# Fitting a minibinder to the sheet of RsfS

A binder that covers a hydrophobic patch must also accommodate the polar groups in and around it, which are costly to strip of water. The ribosomal silencing factor RsfS from Alphaproteobacteria poses this problem on a sheet where oily and charged side chains lie side by side. All structures and binding outcomes here come from prediction, and none has been measured.

Target sequence: MKNQNKIRELGNKERAIDIKDLVLSCLDRDKAEDVTLIDLEGKADFAHFMVVASGRSTRHVNSLAEKILADIKNEGFGGVGVEGMKEGNWVLIDALDVVIHIFIPEVRENYNIEKMWNFTLPVERTEA

Starting minibinder: GFREYPASDIEAGDIVLLRYPGYPDRVVVRVLGIAENQDRYLFIIEFEDGNVALAKVYTDSYVLRLPRNRQ

The 71-residue binder meets the target mainly through its third, fourth and fifth strands. Each trial makes several swaps in the template, the best design so far, and they carry forward only if predicted binding strengthens. Because swaps come together, any explanation of one swap's effect is an inference.

## The binder's strands against the target sheet

Trial 1 makes L32→K, Q38→E and Y58→D, and predicted binding is weaker. Lysine on strand 3 still rests against target Y111, but D58 gives up the tyrosine's packing with target I7, and loop residue 38 loses its faint contacts. New packing elsewhere, against target V82 and L92, apparently does not compensate.

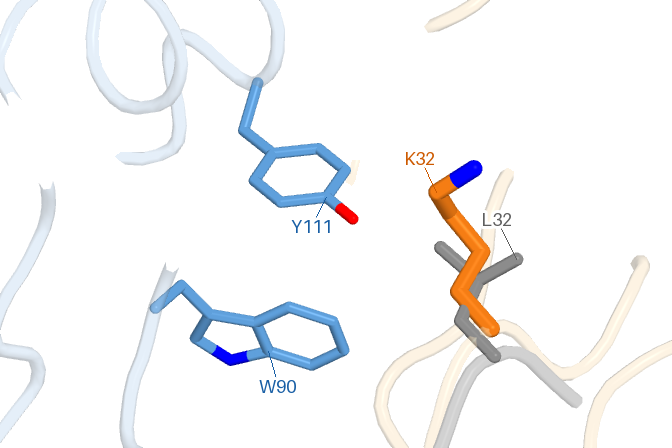
L32→K beside target W90 and Y111, with the old side chain gray, the new one orange and target residues blue. In every panel, a dashed line is a polar contact in that particular model; a bond that most other predictions lack is treated as absent in the text.

In trial 2, E36→F, R40→Y and V52→F make the modelled interaction much weaker. Binder R40, on strand 4, forms a salt bridge with target D94 and hydrogen bonds to the target backbone at F46 and L96. Tyrosine bonds to D94 but supplies neither the charge nor the backbone links, and the binder shifts. Neither phenylalanine finds a new partner.

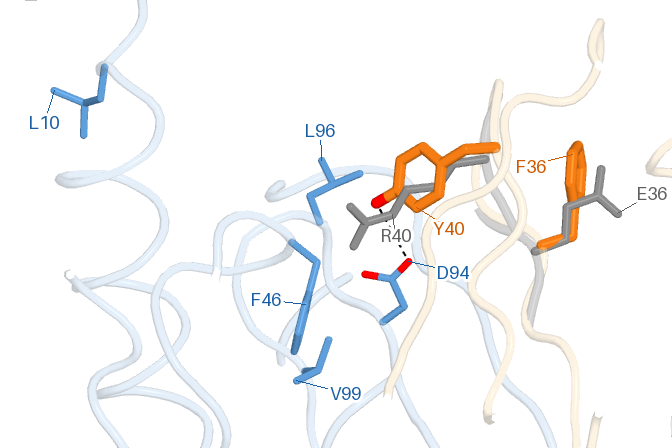
R40→Y and E36→F with target F46, D94 and L96.

Trial 3 pairs L54→Y with K56→L, leaving predicted binding far weaker. On strand 5, L54 sits among target F46, L92, V99 and H101, while K56 only grazes the target. Tyrosine may be too bulky for that hollow, though the variant cannot be placed reliably enough to tell.

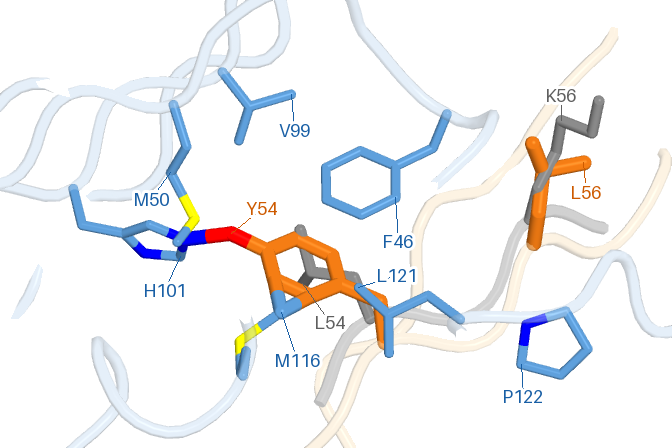
L54→Y and K56→L with target F46, V99 and H101.

Trial 4 combines R40→K, F47→Y and L54→Y, and the modelled interaction gets much weaker, with no dependable pose. Lysine keeps the charge at 40 but lacks arginine's broad, flat hydrogen-bonding group. The other swaps add a hydroxyl to the ring that meets target M116 and repeat the bulk at 54.

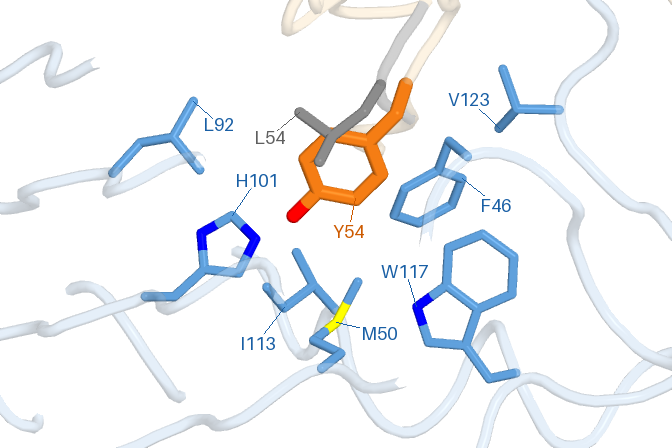
L54→Y among target F46, L92 and H101.

With Y20→I, R40→I and L54→V in trial 5, predicted binding is far weaker. The binder shifts, and I40 trades the arginine's polar network for packing on target R8. Binder V54 keeps target F46 but leaves L92, V99 and H101, instead touching M116 and pairing its backbone with W117 and F119. Loop residue I20 also reaches target F119. These new contacts seem a poor exchange for the old.

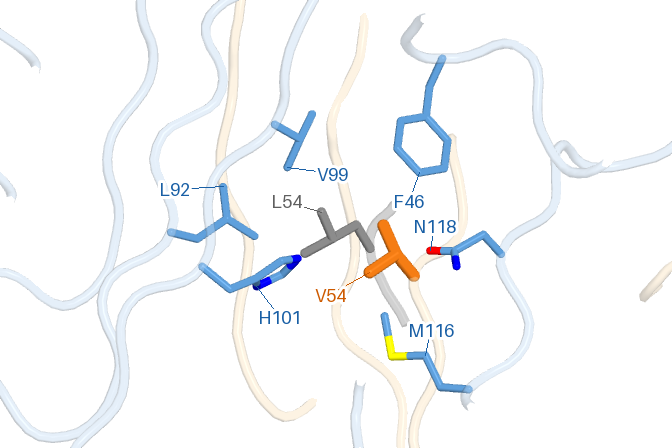
L54→V with target F46, L92, V99, H101 and M116.

Trial 6 introduces Y20→F, G33→I and A53→I, and the modelled interaction becomes much weaker. I33, on strand 3, gains packing against target E83 and W90, but positions 20 and 53 lose touch with target M116. The binder moves, and its unchanged R40 loses both the salt bridge and the backbone bonds. Swaps can thus disturb contacts well beyond their own positions.

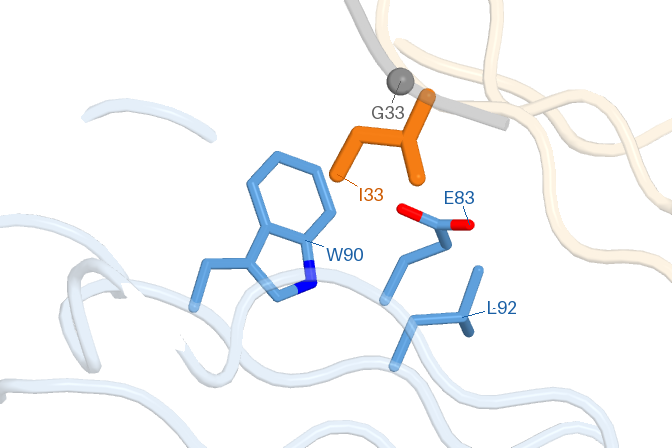
G33→I beside target E83, W90 and L92.

## Strand 4 and its neighbors

Trial 7 makes I34→R, R40→N and L42→P; predicted binding is far weaker, and the binder's placement is uncertain. In the template, the I34 backbone bonds to target E83, and L42 lies against target D94 and V99. Proline lacks the amide hydrogen that strands use for pairing, and asparagine is probably too short to replace R40's network.

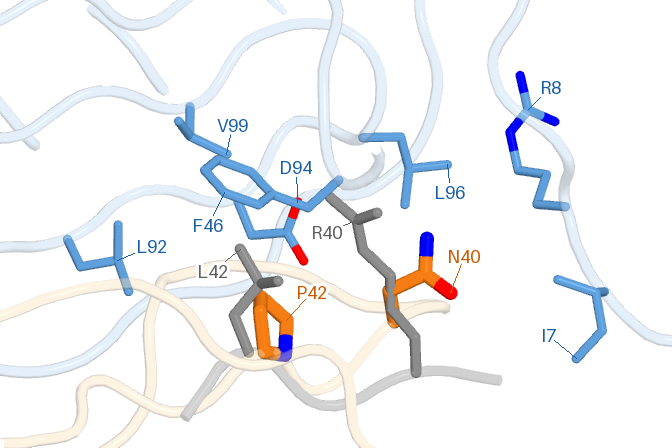
R40→N and L42→P, overlaid on the template's pose, with target F46, D94, L96 and V99.

In trial 8, D39→L, L42→Y and I44→M leave the modelled interaction much weaker. Loop residue D39 has only glancing contacts, whereas L42 and I44 face the target sheet, the latter at W90 and L92. No reliable arrangement emerges, perhaps because a ring and a longer chain crowd this face.

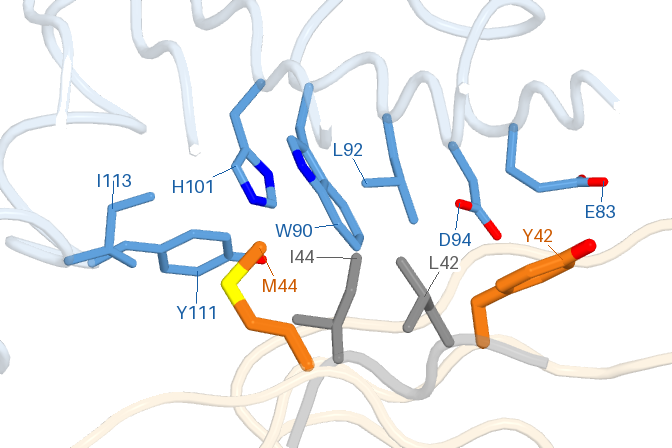
I44→M and L42→Y with target W90, L92 and D94.

Trial 9 tries I34→L, D39→E and L42→I, and predicted binding is far weaker. Position 34 loses its backbone bond to target E83, but E39 gains a salt bridge to target R8, and I42 exchanges target V99 for F46 and L92. The contacts do not explain so large a loss from such conservative swaps.

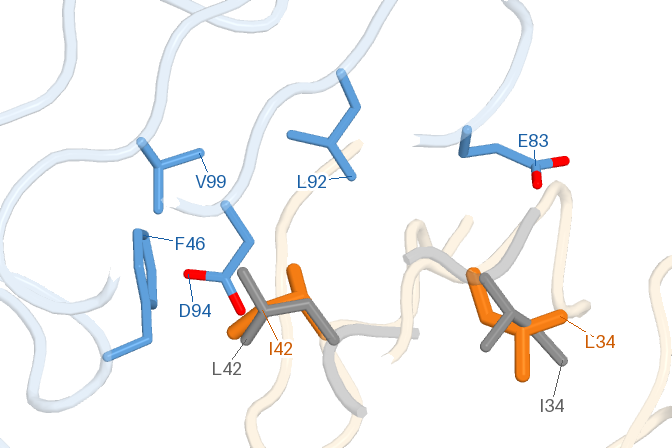
L42→I and I34→L with target F46, E83, L92 and V99.

With D25→E, I44→R and K56→I in trial 10, the modelled interaction gets much weaker. R44 retains the old packing while adding a salt bridge to target E83 and a bond to the target's W90 backbone. I56 settles against target F46, and position 25 stays clear of the interface. The cost may lie in partly burying arginine's charge, which contacts alone would not reveal.

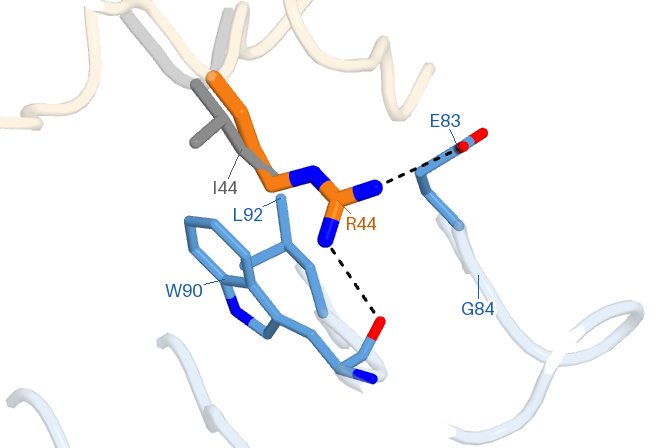
I44→R beside target E83, W90 and L92.

Trial 11 makes G33→L, E36→Q and N37→V on strand 3, and predicted binding is much weaker, with no trustworthy pose. G33 and E36 only brush the target, but N37 hydrogen-bonds to its backbone at G79 and D94. Valine's side chain cannot make those bonds, a plausible source of the loss.

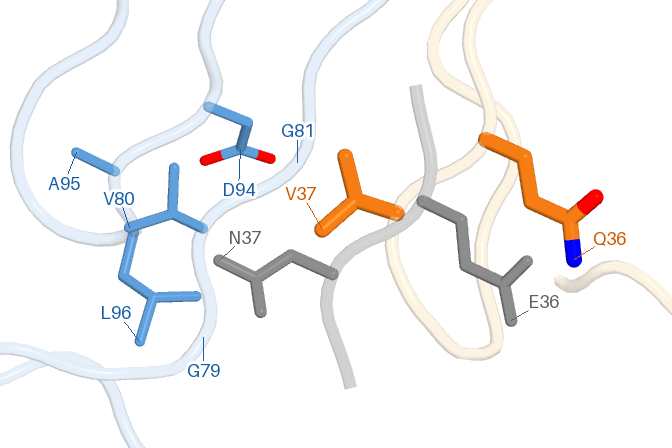
N37→V and E36→Q with target G79, V80, D94 and L96.

In trial 12, Q38→E, I44→L and A53→N give a weaker modelled interaction. N53, on strand 5, trades packing on target M116 for hydrogen bonds to target W117 and the I113 backbone. Meanwhile L44 loses target L92, V52 loses target I113, and E38 has no lasting partner. The new polar bonds may not repay the lost hydrophobic contact.

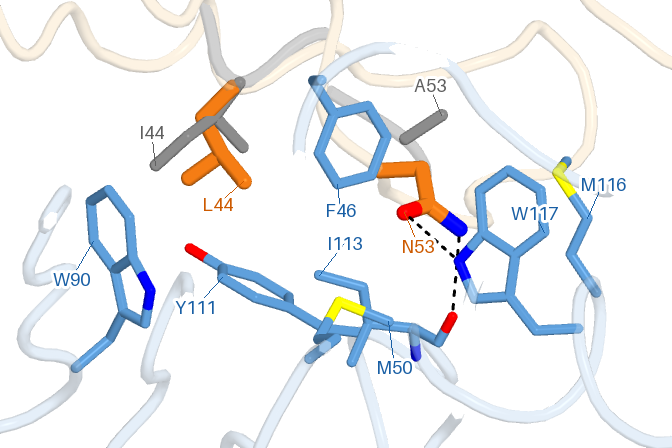
A53→N and I44→L with target W90, I113, M116 and W117.

Trial 13 combines L42→H, V52→A and Y58→F, and predicted binding is far weaker. Histidine puts a polar ring where leucine meets target V99, alanine shortens the side chain lying on target Y111 and I113, and phenylalanine removes a hydroxyl from the ring by target I7. Poorer packing is a reasonable guess, but the complex is too uncertain to confirm it.

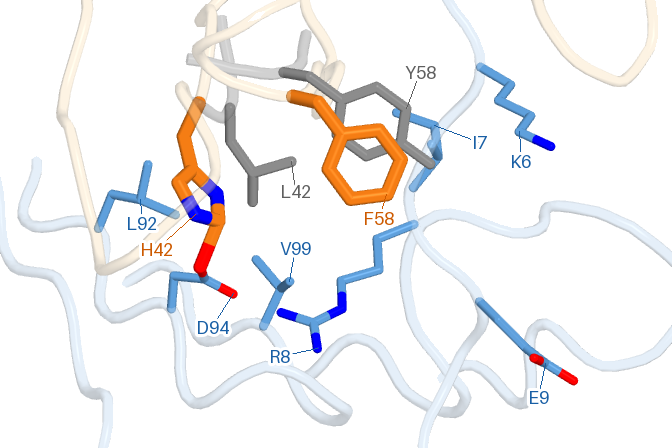
L42→H and Y58→F with target I7, D94 and V99.

## The rim and the hollow at target H101

Trial 14 pairs D25→Q with D60→W, and predicted binding is stronger. Neither new loop residue holds a steady contact, and D60's salt bridge to target K6 disappears. Binder L42 gains packing on target F46, but the contacts offer no direct explanation. This variant replaces the starting design as the template.

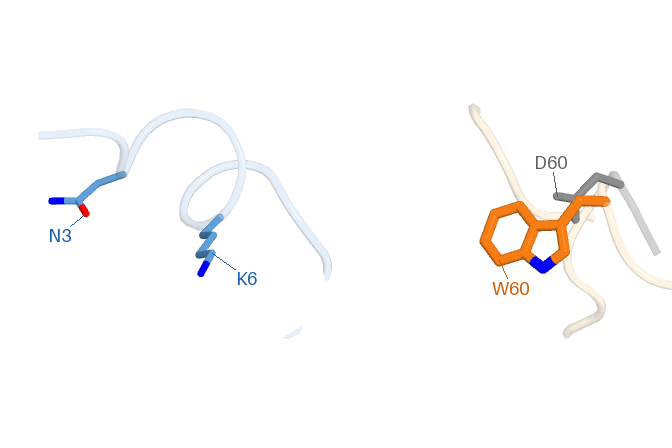
D60→W with target N3 and K6.

In trial 15, A35→V, R40→K and K56→H make the modelled interaction much weaker, leaving the pose unresolved. In this template, A35 sits against target L92, while K56 bonds to the target's D45 backbone and leans on F46. Valine may crowd the first site, histidine may fall short of the second, and lysine is unlikely to reproduce all of R40's bonds.

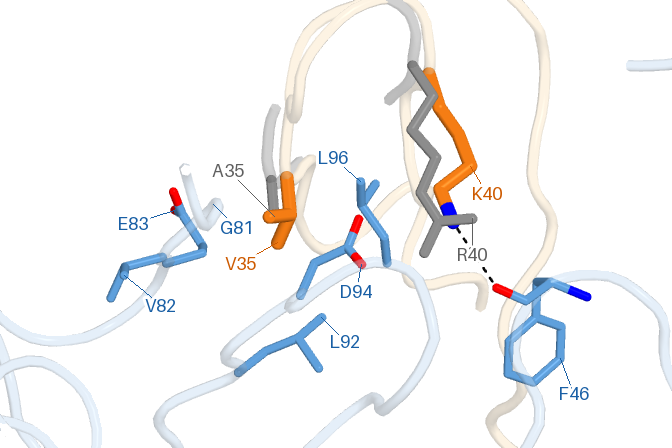
A35→V and R40→K with target F46, L92, D94 and L96.

Trial 16 makes G33→R, Q38→R and L54→D, and the modelled interaction gets stronger. D54 keeps target F46, gives up target L92 and V99, and now hydrogen-bonds to target H101. Binder L42 picks up the L92 contact. A small polar group may suit this hollow because the histidine offers it a partner.

R33 packs against target E83 and W90, as isoleucine does in trial 6, but also bonds to the W90 backbone. R38 lies on target L96, though close to the like charge of target R15. The gain comes despite the loss of binder I34's bond to target E83 and V52's contact with target W90. All three swaps join the template.

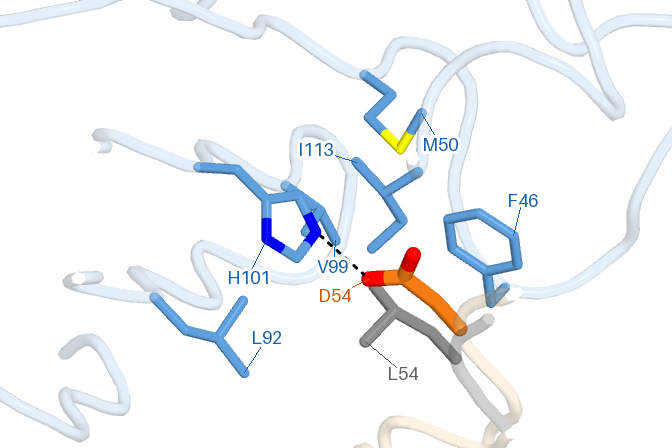
L54→D among target F46, L92, V99 and H101.

## Around the target's aromatic residues

With R33→K, R38→H and I44→Q in trial 17, predicted binding is far weaker, and no clear docking emerges. Lysine may not preserve R33's bond to the target's W90 backbone, and histidine shortens the side chain resting on target L96. Glutamine brings an amide to the hydrophobic surface of target W90 and L92, probably a poor match.

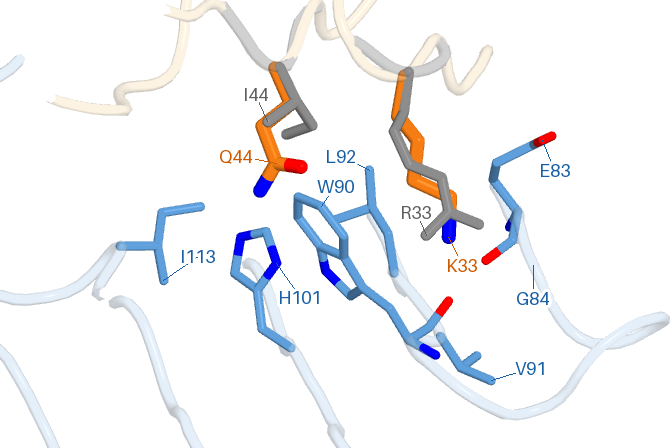
I44→Q and R33→K, overlaid on the template's pose, with target E83, W90 and L92.

Trial 18 introduces Y20→E and L32→T, and the modelled interaction becomes much weaker. The template's Y20 rests on target W117, and its L32 on target Y111. Smaller, more polar side chains would plausibly cover these rings less well, although the variant's own contacts cannot be read with confidence.

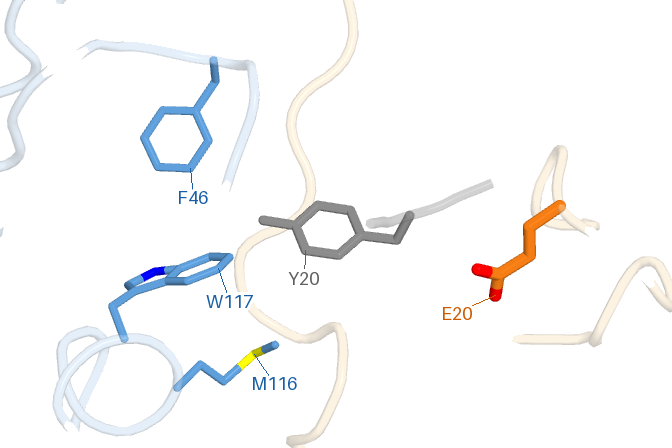
Y20→E, overlaid on the template's pose, with target F46, M116 and W117.

Trial 19 makes Y5→V, I44→V and E46→R, and predicted binding is stronger. On strand 4, V44 keeps target W90 while releasing L92, and R46 reaches target Y111, where glutamate has no steady contact. Valine preserves isoleucine's strand-favoring branched shape, and arginine often packs well against aromatic rings, so either could contribute. Position 5, on strand 1, remains outside the interface. All three swaps are kept.

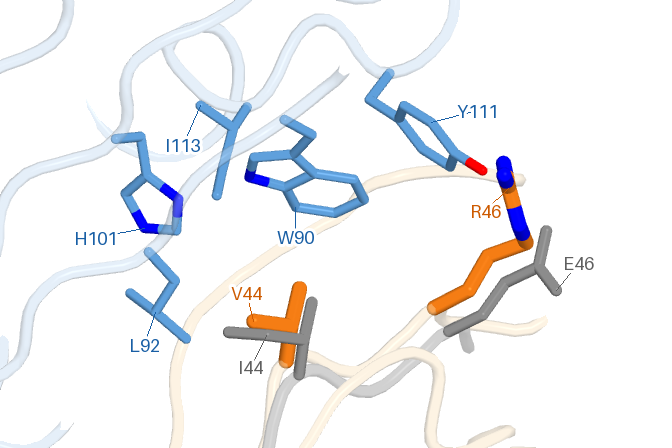
I44→V and E46→R with target W90, L92 and Y111.

## The interface as a whole

The best design comes from trial 19 and carries Y5→V, D25→Q, G33→R, Q38→R, I44→V, E46→R, L54→D and D60→W. Its predicted binding is far stronger than the starting design's, and its interface is modelled with confidence.

Final sequence: GFREVPASDIEAGDIVLLRYPGYPQRVVVRVLRIAENRDRYLFVIRFEDGNVADAKVYTWSYVLRLPRNRQ

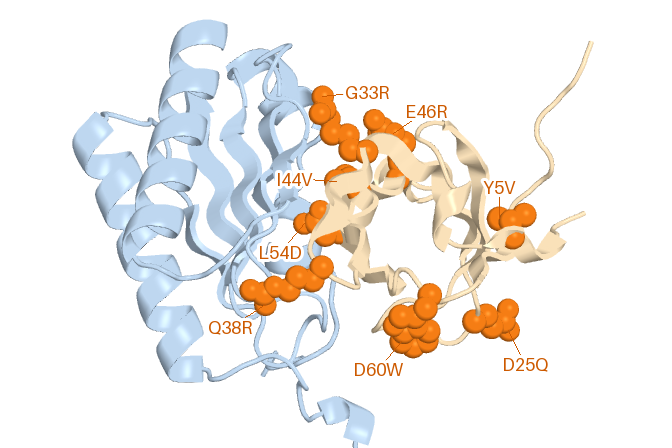
The final complex, with the target pale blue, the binder pale orange and side chains that differ from the start as orange spheres.

The predictions favor compact hydrophobic side chains against the target sheet: binder A35 on target L92, L42 among target F46, L92, D94 and V99, and valine or isoleucine at 44 on target W90. Around them, binder L32 and R46 cover target Y111, V52 meets target I113, and Y20, F47 and the small A53 gather around target M116.

They also favor polar groups with specific partners. Binder R40 ties target D94 to nearby backbone, N37 bonds to the target backbone at G79 and D94, and R33 and K56 do so at W90 and D45, respectively. Binder D54 pairs with target H101.

Every trial that replaces R40 or L42 has much weaker predicted binding, though always alongside other swaps. The models likewise argue against tyrosine at 54, long or polar side chains at 44, and larger residues at 53. They favor adding contacts while the central packing and the R40 network stay in place, since an extra salt bridge alone does not ensure a stronger modelled interaction.